# Minibinder design against a Paenibacillus MpsC domain protein

The target is the Na+-translocating membrane potential-generating system MpsC domain-containing protein from Paenibacillus.

Target sequence: MCDSKMNKLIADICVLARSISKSTDGAIRIDVDYASHVDLFTVRVYKGQDTVSAIIWEDVYLDGVNKTVISDLTKIKNKIVEFLVAGEIDFTQLFVGSKGSKDMYFLIDRHHSIQKGKSGPK

Starting binder: MSKEGRKLAESLKRDYEKTLEKELEKFKKFLKEEGVSEKDAEESVKKFKEQAKVAKKKFNERLDNVLRN

Structure prediction before any mutation:
């Protein structure tokens, strides 16, 4: 396992967090926490003023006991990027000429929820 | 360190672009599964690509602004 790859992923996530928070004026908030006494890296993503329901909430132990640390951090980075992409696409404006437009909105919304995964208990 | 900051920024820009491409493929698959006509699907894909171009530009500018110093 390469510690430099782990550190790069952590840096990527931190830069994403700072970049998005600054550029969206807090409309999307990405909180990163490192609890050094247990070597725990935590990422929480919130939308707007909703501090109760994180749409992404991941904990990753960085010590050598966690054999999946690179995979875990990679998934977190991918989830954040996927969330940011999804937030910039207005799916309601993508359909043309379908008599099932209302049903298409419903199916798109369901598809979007599945793509977010099972993040963040309250 | 601005040189290493530029490499990190370019890596993240690439990740964002790849994710947009993945979302487009998921969208195409969704349109096929729902039985959308080939012509309507092509128009919907075109609209997706137009929005993705704007989203990519916006993301890149935000990232560059944060990492400028």
């Amino acid at each position: 396992m390469c510690d430099s790859k782990m550190n790069k992923l952590i840096a990527d996530i931190c830069v994403l967090a700072r970049s998005i928070s600054k550029s969206t004026d807090g409309a999307i908030r990405i909180d990163v926490d490192y609890a050094s006494h247990v070597d725990l890296f935590t990422v929480r993503v919130y939308k707007g003023q909703d501090t109760v329901s994180a749409i992404i909430w991941e904990d990753v132990y960085l010590d050598g006991v966690n054999k999946t640390v690179i995979s875990d951090l990679t998934k977190i980075k991918n989830k954040i990027v996927e969330f940011l992409v999804a937030g910039e696409i207005d799916f309601t404006q993508l359909f043309v000429g379908s008599k099932g437009s209302k049903d298409m909105y419903f199916l798109i919304d369901r598809h979007h929820s599945i793509q977010k995964g099972k993040s963040g208990p309250k | 360190m601005s040189k290493e900051g530029r490499k990190l920024a370019e890596s993240l820009k690439r990740d964002y672009e790849k994710t947009l491409e993945k979302e487009l493929e998921k969208f195409k698959k969704f349109l096929k599964e729902e039985g959308v006509s080939e012509k309507d699907a092509e128009e919907s894909v075109k609209k997706f690509k137009e929005q993705a171009k704007v989203a990519k530009k916006k993301f890149n500018e935000r990232l560059d602004n944060v990492l400028r110093n």

All structures and outcomes here are computed predictions, not measurements, and real binding may differ.

## Helix 2 and the first half of helix 1

Step 1 makes the mutation V66T in the starting design, the initial reference. V66, near the end of binder helix 2, rests against target R18 and S19 and has a backbone hydrogen bond to R18. Predicted binding is improved, and the variant becomes the reference. T66 keeps these contacts and adds a hydrogen bond to target S19. Elsewhere, binder R62 gains a backbone hydrogen bond to the same serine, and binder F27 reaches target F91. Threonine probably suits this polar spot because it offers a hydroxyl in nearly the shape of valine.

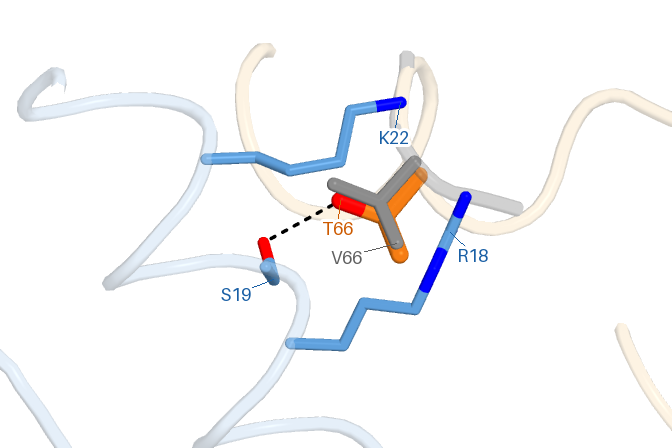
V66T beside target R18, S19 and K22, with the old side chain gray, the new one orange and target residues blue. In every panel, a dashed line is a polar contact in that particular model; the discussion ignores those that don't recur across predictions.

Step 2 combines S11G and Y16F in binder helix 1. S11 hydrogen bonds to target K8, while Y16 lies on target V81, L84 and V85. The pair scores above the reference, and both mutations are carried forward. G11 has no lasting contact, and F16 stays against target L84 and V85. Removing the tyrosine hydroxyl may suit this nonpolar patch, but neither mutation can be credited separately.

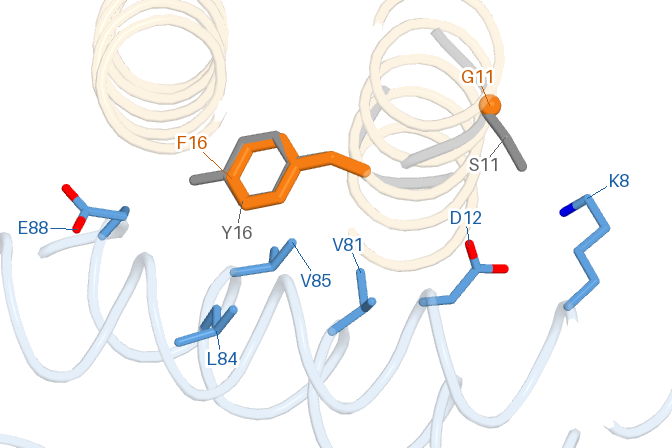
Y16F and S11G, with target K8, D12, V81, L84, V85 and E88.

Step 3 tries F48L in binder helix 2, where the ring meets target I89, F91 and L94. The mutation is predicted to be severely damaging and is dropped. L48 still touches target I89 and L94 but loses F91. Leucine is also hydrophobic, so the site seems to need the reach or aromatic face of phenylalanine.

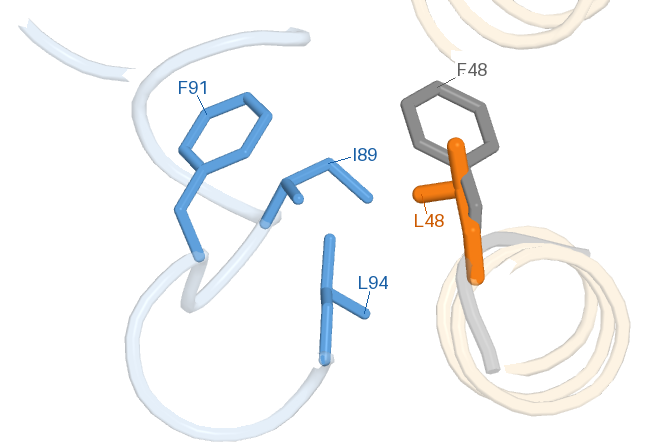
F48L with target I89, F91 and L94.

Step 4 pairs Q51E with T66L in binder helix 2. Q51 sits against target D90 and hydrogen bonds to its backbone, and T66 bonds to target R18 and S19. The variant scores far below the reference, which stands. The calculation cannot place this binder reliably, so its contacts are unknown. Glutamate cannot donate a hydrogen bond as glutamine does and might be repelled by target D90, while leucine is bulkier than threonine and lacks its hydroxyl. Either could be responsible.

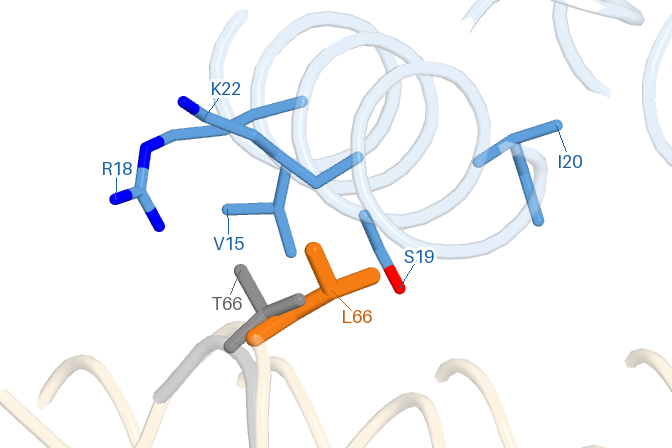
T66L, with the variant laid onto the reference pose, near target V15, R18, S19, I20 and K22.

Step 5 returns to binder helix 1 with F16L, replacing the ring that lies on target L84 and V85. The variant is expected to be a weaker binder, so F16 stays. L16 only grazes target V81 and V85. Binder F59 picks up target L84, but binder K58 stops packing against target E88, and binder R62 loses its hydrogen bonds to target S19 and S23. Tyrosine and phenylalanine both cover this patch, suggesting that a ring fills space leucine cannot.

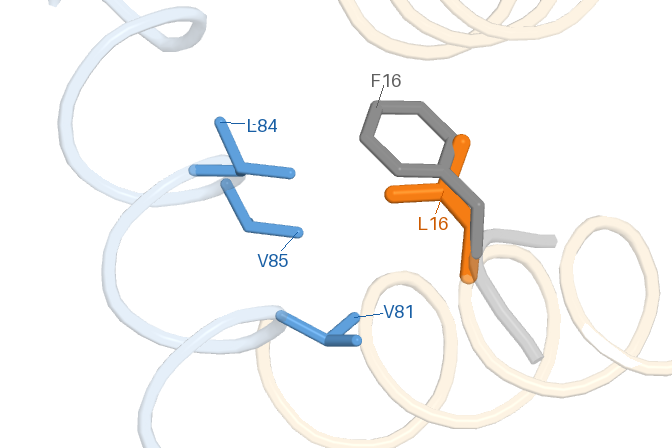
F16L facing target V81, L84 and V85.

## Along helix 1 and around target E88

Step 6 introduces F30M in binder helix 1 and A55N in helix 2. F30 nestles among target F95, L107, R110, H111 and I114, and A55 touches target E88. The combination is strongly disfavored by the calculation and is set aside. M30 retains only target L107 and H111, while N55 hydrogen bonds to the backbone of target L84 and V85. Flexible methionine may fill the pocket poorly, or asparagine may crowd a site that suits alanine.

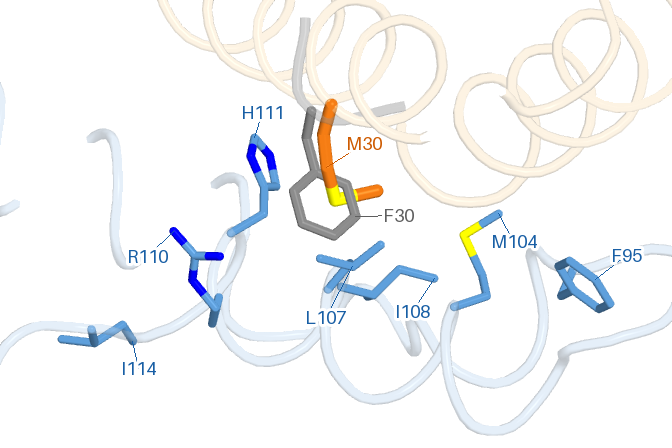
F30M among target residues including F95, L107, R110, H111 and I114.

Step 7 makes E10K in binder helix 1, where the glutamate has no consistent target contact. The mutation is predicted to be advantageous and joins the reference. K10 has no consistent contact either, so contacts do not explain the gain. The charge reversal might act through longer-range electrostatics or on the binder's own helix.

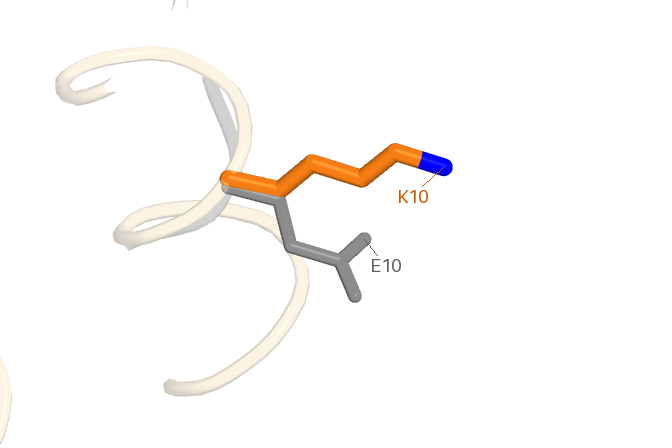
E10K, with no target residue close enough to draw.

Step 8 brings together L20Y in binder helix 1 and K58Q in helix 2. L20 touches target V85, and K58 lies along target E88 in a salt bridge. Predicted binding is sharply reduced, and neither mutation is kept. Y20 reaches target I89 as well as V85, whereas Q58 hardly meets target E88. The lost charge pair is a plausible cause, though the bulk of tyrosine could also contribute.

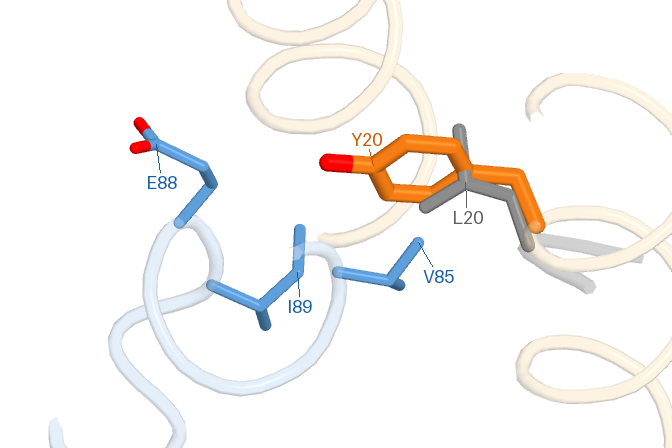
L20Y near target V85, E88 and I89.

Step 9 tests R14K in binder helix 1, at an arginine with no persistent target contact. It scores below the reference, and R14 is retained. K14 likewise stays off the target. Farther away, binder E34, V36 and F48 lose their packing with target R110, L107 and F91, respectively. The effect appears indirect, and no local contact accounts for it.

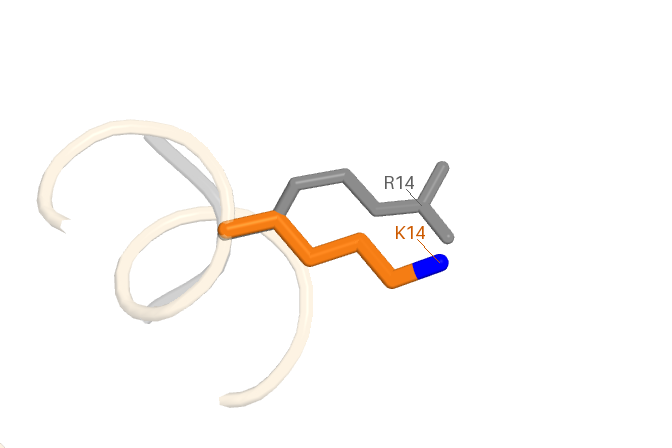
R14K, with no target residue within drawing distance.

Step 10 makes F59L in binder helix 2, where the ring contacts target L16. The result is expected to be a much weaker binder and is discarded. L59 leaves target L16 and merely brushes target L84, and binder K58 loses its packing against target E88. As at binder positions 16 and 48, leucine seems too small to do the work of a ring.

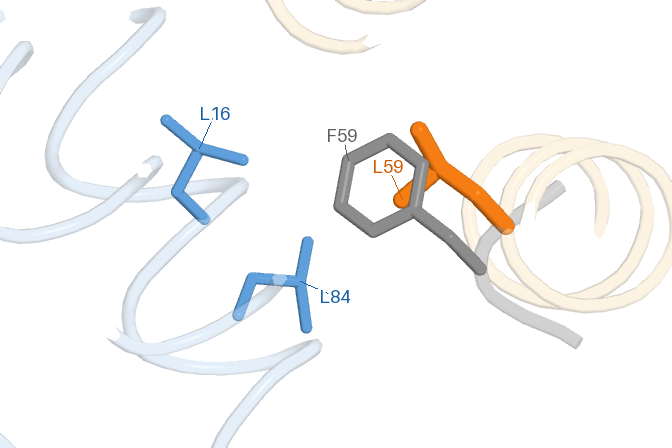
F59L with target L16 and L84.

Step 11 tries D15I in binder helix 1. D15 forms a salt bridge with target K77 but also sits near the like charge of target D12. The calculation disfavors the mutation, leaving the reference as it is. I15 rests against target K77 and V81. The salt bridge is apparently worth more than this new packing and any relief from repulsion.

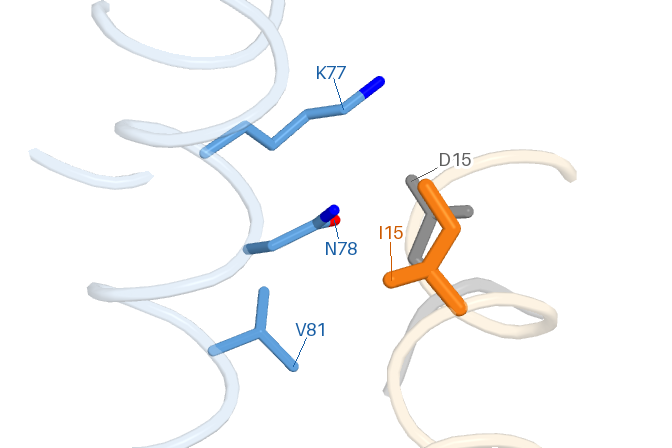
D15I beside target K77, N78 and V81.

## The binder loop and its flanking helices

Step 12 combines F30I in binder helix 1 with R62E in helix 2. F30 occupies the pocket of target F95, L107, R110, H111 and I114. R62 hydrogen bonds to target S19 through the backbone, bonds to and lies against target S23, and forms a salt bridge with target E88. Together the mutations are predicted to be highly damaging, and both are dropped. I30 touches only target L107, E62 keeps only the packing with target S23, and binder E34 and V36 stop packing against target R110 and L107. Isoleucine probably underfills the pocket, and glutamate turns attraction to target E88 into likely repulsion, but their shares cannot be separated.

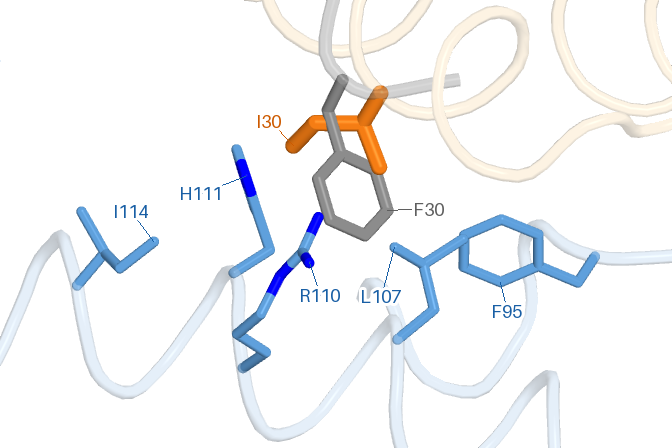
F30I with target F95, L107, R110, H111 and I114.

Step 13 makes L31R in binder helix 1 and K47E in helix 2. L31 contacts target F95, and K47 lies across target L94 and V96. Predicted binding is reduced, so the reference holds. R31 keeps target F95 and hydrogen bonds to the backbone of V96, while E47 retains only target L94. Binder E34 gains a hydrogen bond to target S98 and binder Q51 reaches target I89, but binder F30 parts from target R110, H111 and I114. That loosening may outweigh the new contacts, whichever mutation causes it.

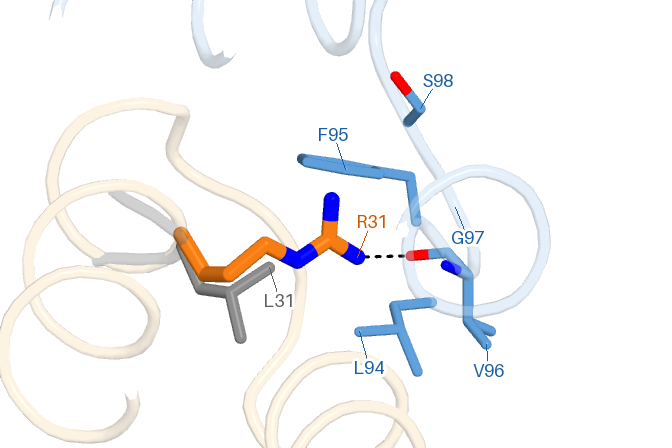
L31R, with the old binder laid onto the new pose, along target residues L94 to S98.

Step 14 pairs D15M in binder helix 1 with K47W in helix 2. D15 is the salt bridge partner of target K77, and K47 touches target L94 and V96. The variant scores far below the reference and is not adopted. M15 meets target K77, N78 and V81, and W47 spreads over target I89, D90, F91, Q93 and L94. Binder F30 gains target I108, yet binder F16 loses target V81 and L84, and binder F27 loses target F95. The added surface seems a poor trade for the salt bridge and the established aromatic contacts.

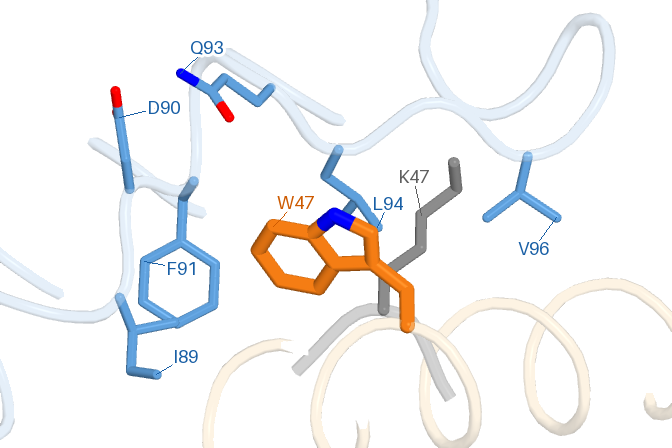
K47W with target I89, D90, F91, Q93, L94 and V96.

Step 15 tests K58I in binder helix 2, replacing the lysine that packs and pairs its charge with target E88. The mutation is strongly disfavored by the calculation, and K58 remains. I58 touches target V85 and E88, and the binder shifts position. Binder D15 gains a salt bridge to target K8, binder F59 meets target V85, and binder R62 hydrogen bonds to the backbone of target L84. Meanwhile, binder F16 leaves target L84, and binder T19 leaves target V81 and E82. The lysine's charge probably helps keep the binder aligned, which also fits the variant containing K58Q.

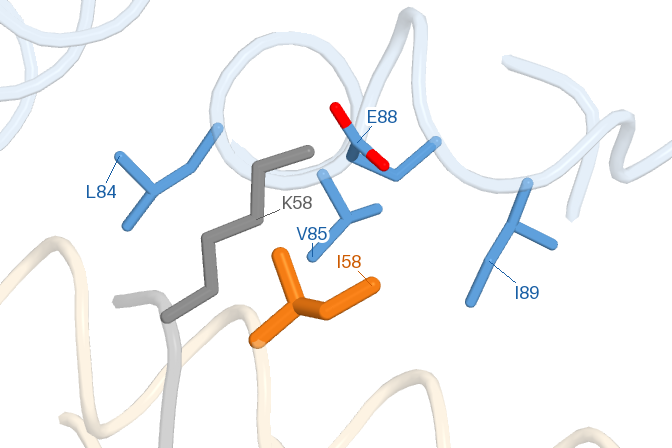
K58I near target L84, V85, E88 and I89.

Step 16 makes V36A in the binder loop, where valine touches target L107. The mutation is predicted to be damaging and is left out. A36 has no stable target contact, binder F30 loses target R110 and I114, and binder E34 no longer packs against target R110. Valine may brace this end of the binder against the target helix.

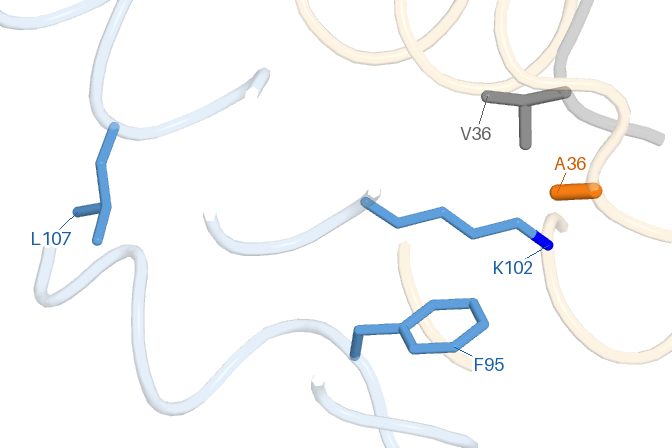
V36A with target F95, K102 and L107.

## The whole interface

The best design overall is the reference from step 7, carrying E10K, S11G, Y16F and V66T. It scores far above the starting design, and its interface is predicted with confidence.

Final binder: MSKEGRKLAKGLKRDFEKTLEKELEKFKKFLKEEGVSEKDAEESVKKFKEQAKVAKKKFNERLDNTLRN

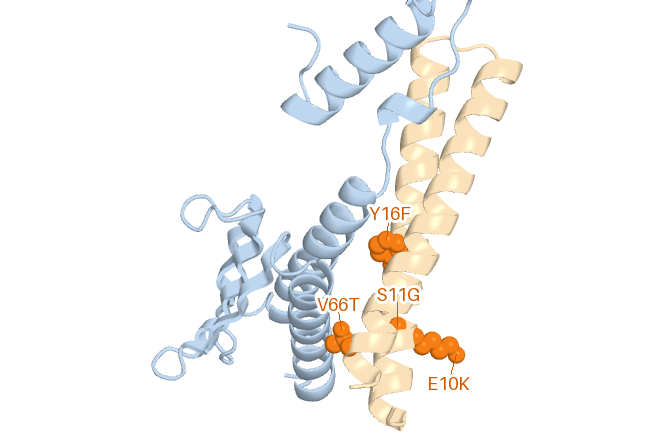
The final complex, with the target pale blue, the binder pale orange and side chains that differ from the start as orange spheres.

The predictions favor a binder built around aromatic side chains. Binder F16 covers target V81, L84 and V85, binder F48 meets target I89, F91 and L94, and binder F59 reaches target L16. Leucine is disfavored at each, most strongly at positions 48 and 59. Binder F30 also appears important in the pocket around target L107 and H111, although it is only mutated alongside other positions. Nearby in the binder loop, valine is preferred to alanine at position 36.

Around this core, the predictions favor matched polar groups: binder T66 for a hydrogen bond to target S19, acidic binder D15 for target K77, and basic binder K58 for target E88. Binder Q51 and R62 fit the same pattern, on the weaker evidence of paired mutations. Away from the contact surface, binder K10 and R14 are preferred for unclear reasons. The calculations argue against shrinking the rings, trading salt bridges for hydrophobic contact, or adding new contacts at the cost of unseating the aromatic core.